# Antibody Fv mutations at a helical site on 11050_t:CDS:1

The target is 11050_t:CDS:1, a protein from Mucoromycota, and the sequence used may be one domain of it. Its site is a helical face mixing hydrophobic and acidic side chains, bordered by strands and the N-terminus.

Target sequence: MEGLKAVTVTDRDGVILIKSVSNDVSQRVLEPALSTTFAVISDQASKLGLKKNKSIVSLFGIFQIVQFNHTPLITTLVADSDSNTGVLLDLGDELKEITDIISSALSDRQVI

Starting Fv: VH: DVQLQESGPSLVKPSQTLSLTCSVTGDSIGTRTSSWIRKFPGNRLEYMGFVLADIISYYNPSLKSRISITRDTSKNQYYLDLNSVTTEDTATYYCANGILEYWGQGTLVTVSA VL: DIVLTQSPATLSVTPGNSVSLSCRASQSISNKLHWYQQKSHESPRLLIKYASTLMSGIPSRFSGSGSGTDFTLSINSVETEDFGMYFCQQDYTFPLTFGGGTKLEIK

Co-folded model of the target and the binder:
């Protein structure tokens, strides 16, 4: 996919379950802070009376970051700032099918 | 409506690479999961793997490093490469879109010396 | 890997009668069980998603039930176009796996 530089799926503490990172992006996209910051912002946004926040788009100078509340997991997309945000949002919806499968397995492990 | 069509050789010799193409019409493969599945003689189905967004992939451990799934969004096509085939890889191969929502008709590939 | 066991392997039925097909999982898979129909020389067709959700365009004579390990596909008043193979499939965990199938044939 053009412009897409990294994909991560983490828990709310930033522990990585899935990663795919291009060589031309900083390894800082793997730091837990990216996920833990989203968790805080998403929780606060959910207090606006508009129900649970689903995603947050953060636009920076050279990157945009699109994150999804795939409870209990967080999906993070890092892309070039001029990438099509709508396409990134569609990709998040497709990724939810995958994260639902992963989260089902984690729930079984947590019960044990 | 989304339609998928598998194409490629119907006969492959042992130790060669099996290469198949899935051509998709009616929707872009861009943000959709692109999967391969095979059905062995005797009707046993095996999920082979998927690719999404060119850098996200999953391969069934039963296929280990023999499998590669790639795509070309400009042709709206994706591909299966299965290396080092044996007669046990004889099967009908299906491509599917949206993990397993829409399937192709399947193409029989026979691996024979 | 999660094993899905379908029974019976073959089910012979006279059109107009009702049938039930069984799928049993080797561990609990919640409601993550889906049903497909495949007729000769055709693509598999998704009938039921998440154990009981009937897909758009599928006749209401098809229904699904179950949760955990035991799942049932029911066909009320079988019609001649219903004969073929039926597979269950789980997406609870990777790798995705399929049942061995039930062949529904005319008696």
């Amino acid at each position: 996919m053009e412009g897409l530089k990294a994909v991560t799926v983490t828990d709310r503490d930033g522990v990585i379950l899935i990663k795919s990172v291009s060589n031309d992006v900083s390894q800082r996209v793997l730091e837990p802070a990216l996920s833990t910051t989203f968790a805080v912002i998403s929780d606060q946004a959910s207090k606006l009376g508009l129900k649970k926040n689903k995603s947050i788009v953060s636009l920076f100078g050279i990157f945009q970051i699109v994150q999804f509340n795939h409870t209990p997991l967080i999906t993070t997309l890092v892309a070039d700032s001029d990438s099509n945000t709508g396409v990134l949002l569609d990709l998040g919806d497709e990724l939810k099918e995958i994260t639902d499968i992963i989260s089902s397995a984690l729930s079984d492990r947590q019960v044990i | 409506d989304v339609q998928l069509q598998e194409s490629g050789p119907s006969l492959v010799k042992p130790s060669q690479t099996l290469s198949l193409t899935c051509s998709v019409t009616g929707d872009s493969i861009g943000t959709r999961t692109s999967s391969w599945i095979r059905k062995f003689p005797g009707n046993r189905l095996e999920y082979m793997g998927f690719v999404l967004a060119d850098i996200i992939s999953y391969y069934n451990p039963s296929l280990k490093s023999r499998i590669s799934i790639t795509r070309d969004t400009s042709k709206n096509q994706y591909y299966l490469d299965l290396n080092s085939v044996t007669t046990e890889d004889t099967a009908t191969y299906y491509c599917a879109n949206g993990i397993l929502e829409y399937w192709g008709q399947g193409t029989l590939v026979t691996v024979s010396a | 890997d999660i094993v899905l066991t379908q029974s019976p392997a073959t089910l012979s039925v006279t059109p107009g009668n009702s049938v039930s097909l069984s799928c049993r999982a080797s561990q609990s898979i919640s409601n993550k069980l889906h049903w497909y129909q495949q007729k000769s020389h055709e693509s598999p067709r998704l009938l039921i998603k998440y154990a009981s959700t009937l897909m758009s365009g599928i006749p209401s004579r098809f229904s699904g039930s179950g949760s955990g390990t035991d799942f049932t596909l029911s066909i009320n008043s079988v019609e001649t176009e219903d004969f073929g193979m039926y597979f269950c499939q789980q997406d609870y965990t990777f790798p995705l796996t399929f049942g061995g199938g039930t062949k529904l044939e005319i008696k």

Numbering is sequential along each chain. All structures and binding effects here are computed, and none is measured. Each trial mutates the template, the best design so far, and is compared with it.

## Trial 1: heavy-chain L52F/light-chain K32R

Heavy-chain L52 packs on target L91, E94 and L95, while light-chain K32 hydrogen-bonds to target S104. Predicted binding is about the same, and the template stays. F52 adds target I98 to its contacts, but R32 only grazes the helix and heavy-chain I56 loses target L95. Gains and losses may cancel.

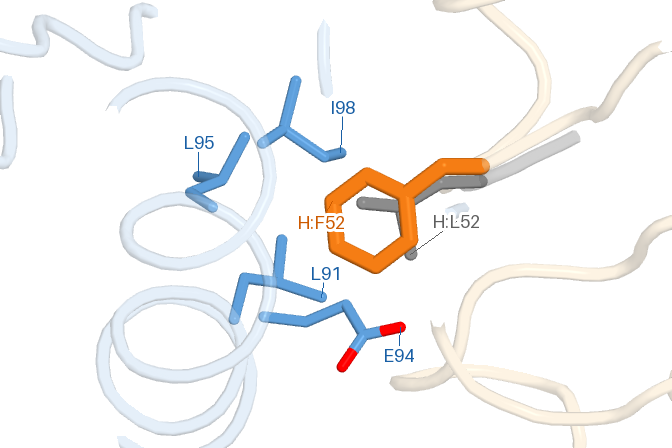
Heavy-chain L52F beside target L91, E94, L95 and I98, with the old side chain gray, the new one orange and target residues blue. Each close-up shows one of several predicted models, with close polar atoms joined by dashes; the discussion ignores those that don't recur across predictions.

## Trial 2: heavy-chain I56V/I99V

Heavy-chain I56 rests on target V7 and L95, and heavy-chain I99 brushes target E94, E97 and I98. The variant is expected to be a weaker binder and is dropped. V99 packs on target E97, but V56 scarcely reaches its partners, and heavy-chain I55 shifts from target S20 to V7. Shortening position 56 plausibly loosens the hydrophobic packing.

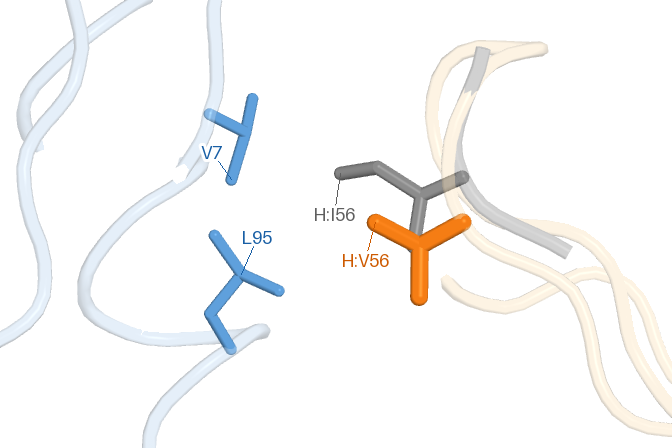
Heavy-chain I56V with target V7 and L95.

## Trial 3: light-chain K32N/L96I

Light-chain K32 hydrogen-bonds to target S104, and light-chain L96 lightly touches target I101. By the model, the variant is far less likely to bind, so neither mutation is kept. Neither new residue holds a steady target contact. Trial 1 lost the same hydrogen bond without a net penalty, so the cause may instead be the missing length or charge at 32, or the altered shape at 96.

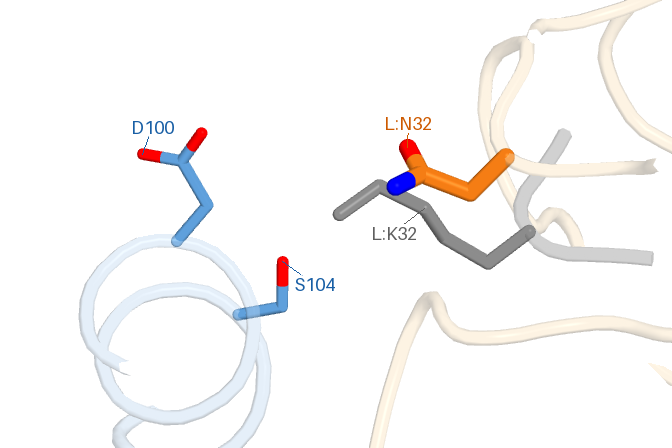
Light-chain K32N with target D100 and S104.

## Trial 4: heavy-chain T33I/light-chain D91S

Heavy-chain T33 hydrogen-bonds to target E94 through both backbone and side chain, and light-chain D91 packs on target I101. The pair outperforms the template in silico and replaces it. I33 keeps the backbone bond and packs on target E94 and I98, while heavy-chain R32 and I99 gain packing on target E94 and E97, respectively. S91 only skims target I101. Either added nonpolar contact or removal of a carboxylate facing an acidic helix could explain the gain.

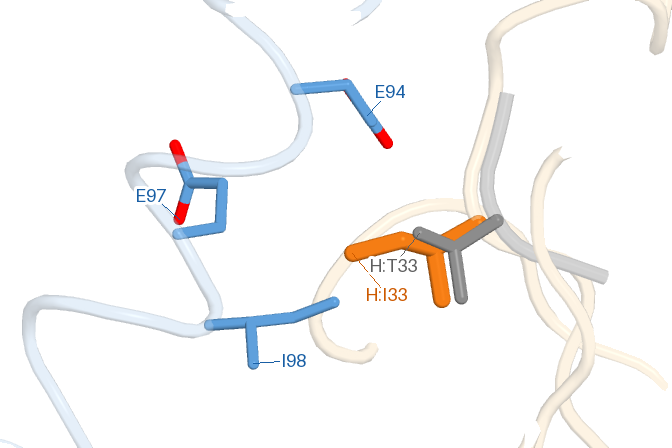
Heavy-chain T33I with target E94, E97 and I98.

## Trial 5: light-chain S28G/T93N

Light-chain S28 grazes target D108, and light-chain T93 grazes target I101 and A105. No clear change in affinity is predicted, and the template is retained. G28 has no steady contact, whereas N93 packs on target A105. Both positions appear peripheral.

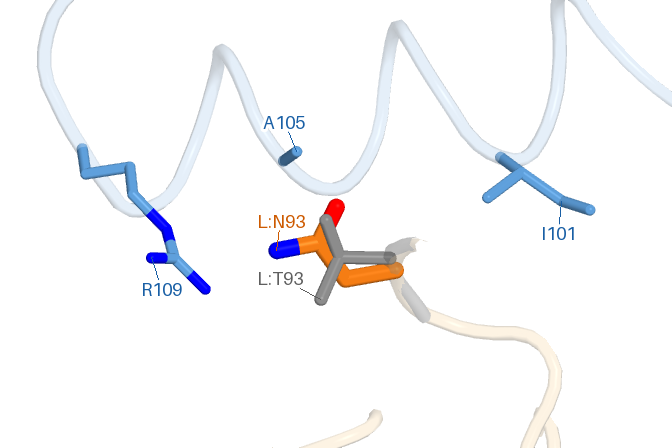
Light-chain T93N with target I101, A105 and R109.

## Trial 6: heavy-chain F50N/light-chain Y92R

Heavy-chain F50 packs on target I98. Light-chain Y92 lies against target S104 and D108, hydrogen-bonding to the backbone of the first and to the second. Predicted binding is much weaker, and the pair is discarded. N50 loses steady contact, while R92 packs on target S104 and forms a salt bridge with D108. The new charge pair apparently cannot offset losing one or both aromatic rings.

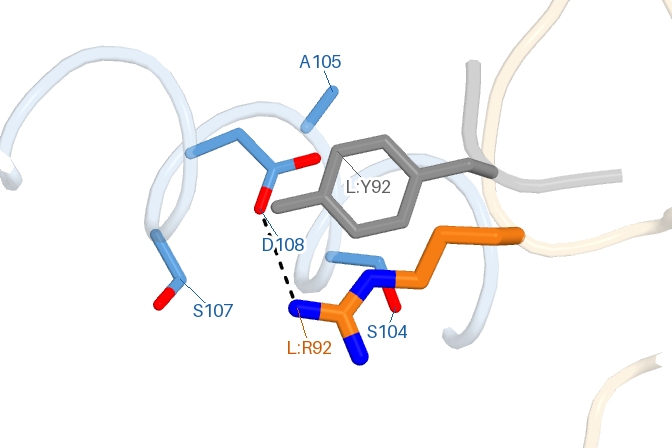
Light-chain Y92R with target S104, A105, S107 and D108.

## Trial 7: heavy-chain F50G/light-chain Y92A

Heavy-chain F50 covers target I98, and light-chain Y92 engages target S104 and D108. This variant greatly underperforms in silico and is not kept. The model cannot place it confidently on the target, so its contacts cannot be read. Stripping both rings probably removes too much supporting surface, although their shares are unresolved.

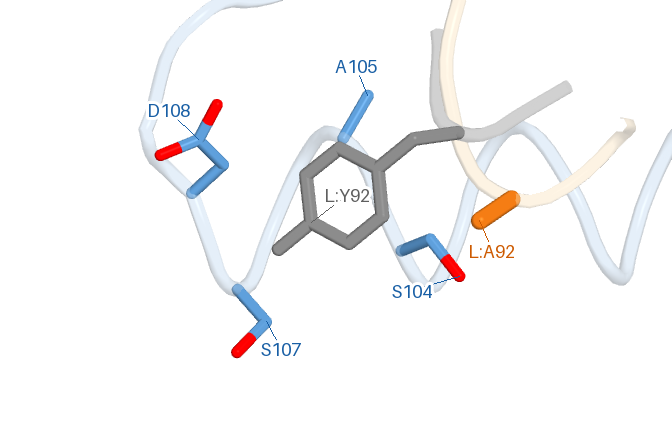
Light-chain Y92A with target S104, A105, S107 and D108.

## Trial 8: light-chain T93M/F94M

Light-chain T93 sits loosely by target I101 and A105, and light-chain F94 packs on target I101. The mutations are expected to reduce affinity, leaving the template unchanged. M94 still packs on target I101 and M93 brushes it, but light-chain Y92 loses its hydrogen bond to target D108. The flexible methionines may hold this CDR-L3 segment less firmly.

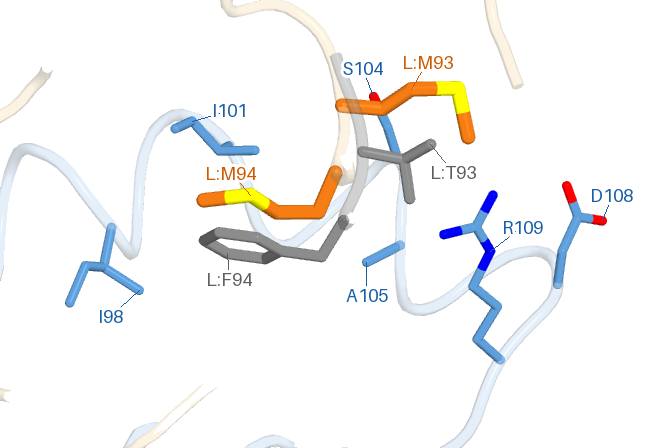
Light-chain F94M and T93M with target I98, I101, S104, A105, D108 and R109.

## Trial 9: heavy-chain G30M/R32K

Heavy-chain G30 just reaches target M1, while heavy-chain R32 packs on target E94 and forms a salt bridge with it. The variant is more likely to bind, by the model, and becomes the template. M30 packs on target V87, and K32 preserves the salt bridge. The added hydrophobic contact is a plausible cause, though the lysine may also contribute.

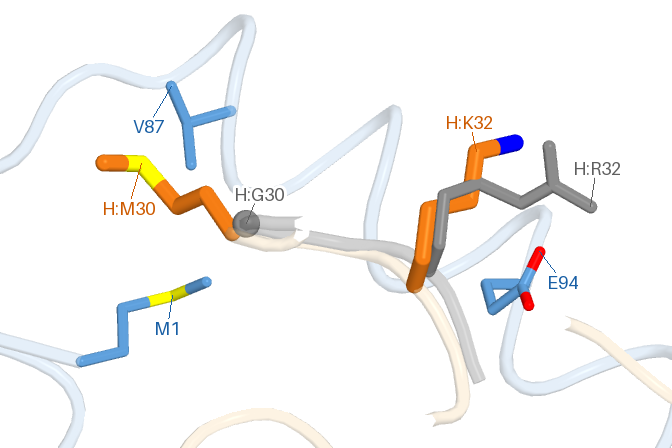
Heavy-chain R32K and G30M with target M1, V87 and E94.

## Trial 10: heavy-chain K32Q/I56W

Heavy-chain K32 pairs its charge with target E94, and heavy-chain I56 packs on target V7 and L95. A much weaker binder is expected, and the template stands. W56 reaches target V9, I18, L95, I98 and I102, but Q32 only grazes target E94 and heavy-chain A53 stops packing on target M1. The lost charge, or displacement of CDR-H2 by the bulky indole, may outweigh the wider contact.

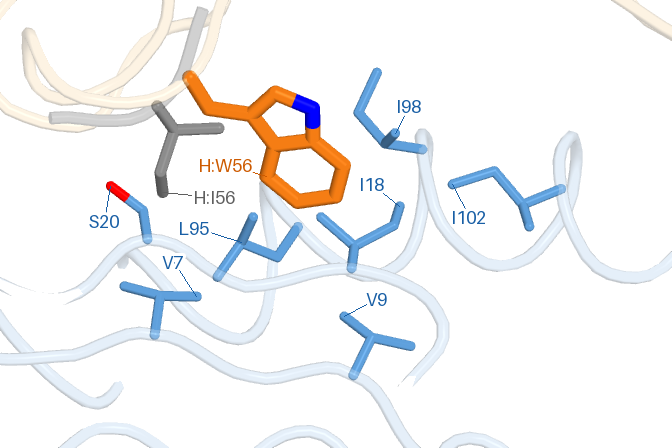
Heavy-chain I56W with target V7, V9, I18, S20, L95, I98 and I102.

## Trial 11: heavy-chain F50N/G98Y

Heavy-chain F50 rests on target I98, and heavy-chain G98 lies just within reach of target E94. Predicted binding is far weaker, so both mutations are dropped. N50 again has no steady contact. Y98 packs on target E97 and I101, but the heavy chain loses the K32 salt bridge and the packing of I99 on target E97. The tyrosine may crowd its neighbors, compounding the loss of F50.

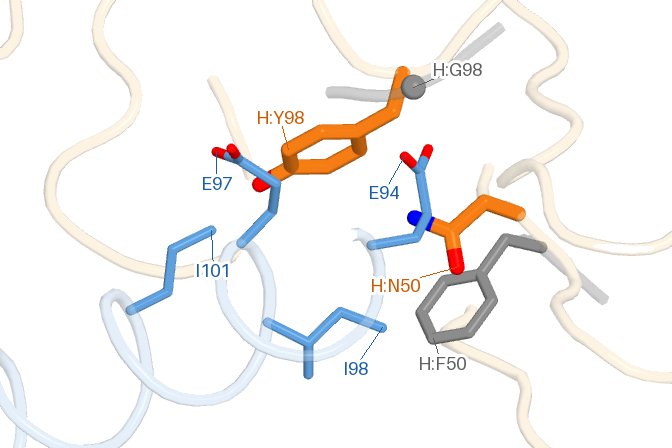
Heavy-chain G98Y and F50N with target E94, E97, I98 and I101.

## Trial 12: heavy-chain G98A/light-chain L96W

Heavy-chain G98 and light-chain L96 make only glancing contact with target E94 and I101, respectively. The pair underperforms by a wide margin in silico and is set aside. A98 still grazes target E94 and W96 packs on I101, while light-chain Y92 loses its bond to target D108. These contacts hardly explain so large a drop. Either position may lack room for a bigger side chain.

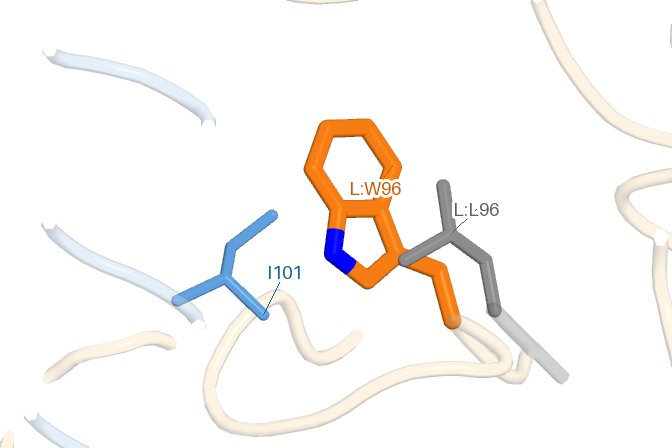
Light-chain L96W with target I101.

## Trial 13: heavy-chain A53T/light-chain L96G

Heavy-chain A53 packs on target M1 and L91 and shares a backbone hydrogen bond with M1, while light-chain L96 brushes target I101. The mutations are expected to reduce affinity sharply and are not adopted. T53 packs on target L4 and L91, and G96 has no steady contact. Heavy-chain A53's and D54's bonds to target M1 vanish, as does the packing of heavy-chain I56 on target L95. Target E2 now forms a salt bridge with heavy-chain R71 but sits near the like-charged heavy-chain D54. A displaced target N-terminus or a cavity at light-chain 96 could be responsible.

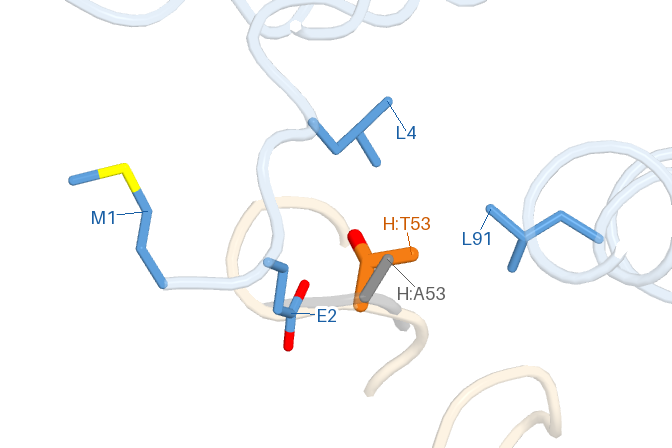
Heavy-chain A53T with target M1, E2, L4 and L91.

## Trial 14: heavy-chain I55N/light-chain S91M

Heavy-chain I55 packs on target L4 and S20, with a backbone hydrogen bond to S20, and light-chain S91 skims target I101. The model makes this variant much less likely to bind, and it is discarded. M91 packs on target I101, but N55 has no steady contact. Heavy-chain T31, A53 and I56 also lose packing on target V87, M1 and L95, respectively. Loss of a hydrophobic anchor, or extra bulk at light-chain 91, may shift the whole Fv.

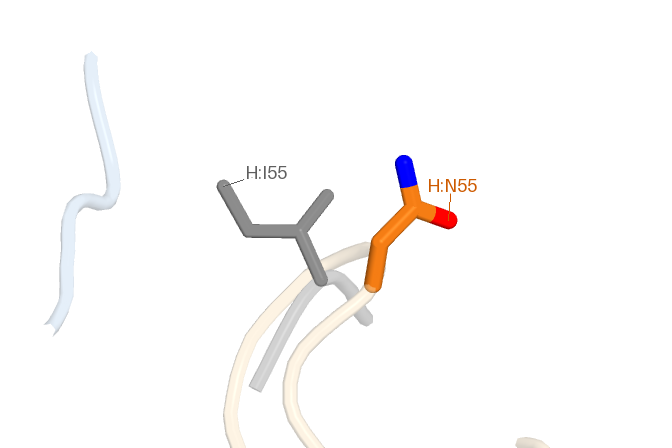
Heavy-chain I55N, with the old binder laid onto the new pose and no target residue close enough to draw.

## Trial 15: heavy-chain L52W/I99F

Heavy-chain L52 packs on target L91, E94 and L95, and heavy-chain I99 on target E97. Predicted binding is stronger, and both mutations are carried forward. W52 packs on target V7, L91 and L95 and hydrogen-bonds to the L91 backbone. F99 covers target E97, I98 and I101, with a backbone hydrogen bond to E94. Light-chain K49 gains a salt bridge with target E97, and light-chain S91 packs on target I101. In the heavy chain, I56 trades target V7 for I18, A53 leaves target L91, and I55 loses its bond to target S20. The two rings probably cover the hydrophobic face more fully, but neither is tested alone.

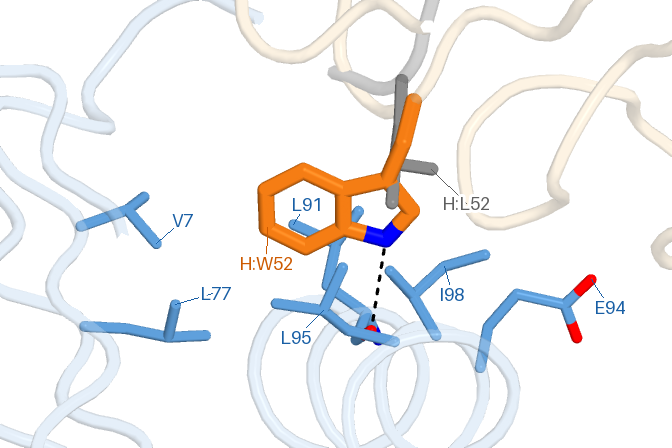
Heavy-chain L52W with target V7, L77, L91, E94, L95 and I98.

## The resulting design

The best design, from trial 15, carries heavy-chain G30M/R32K/T33I/L52W/I99F and light-chain D91S. It is expected to be a far stronger binder than the starting Fv, and its predicted interface is confident.

Final Fv: VH: DVQLQESGPSLVKPSQTLSLTCSVTGDSIMTKISSWIRKFPGNRLEYMGFVWADIISYYNPSLKSRISITRDTSKNQYYLDLNSVTTEDTATYYCANGFLEYWGQGTLVTVSA VL: DIVLTQSPATLSVTPGNSVSLSCRASQSISNKLHWYQQKSHESPRLLIKYASTLMSGIPSRFSGSGSGTDFTLSINSVETEDFGMYFCQQSYTFPLTFGGGTKLEIK

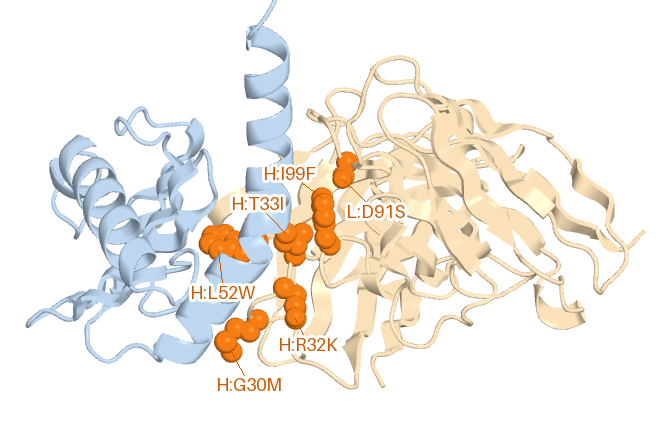
The final complex, with the target pale blue, the binder pale orange and side chains that differ from the start as orange spheres.

## What the target wants

The predictions favor broad nonpolar coverage of target L91, L95, I98 and I101. Heavy-chain I33, F50, W52 and F99 and light-chain F94 supply it, mostly through aromatic rings. Heavy-chain T31 covers target V87, D90 and L91, while medium-sized hydrophobic residues at heavy-chain 55 and 56 meet target L4, V7, I18 and S20.

Along the polar edge, the model favors backbone hydrogen bonds from heavy-chain 33 and 99 to target E94, with a basic residue at heavy-chain 32, although that residue only packs on E94 in the final structure. Light-chain K49 pairs with target E97, a long basic side chain at light-chain 32 lies by target D100 and S104, and light-chain Y92 engages target S104 and D108.

The predictions disfavor small or polar replacements for heavy-chain F50 and I55 or light-chain Y92, enlargement of heavy-chain A53 or G98, and the tested substitutions of heavy-chain I56 and light-chain F94 and L96. Every mutation was made as part of a pair, so these single-position preferences remain inferences. Extra bulk appears useful only where the surrounding interface can accommodate it.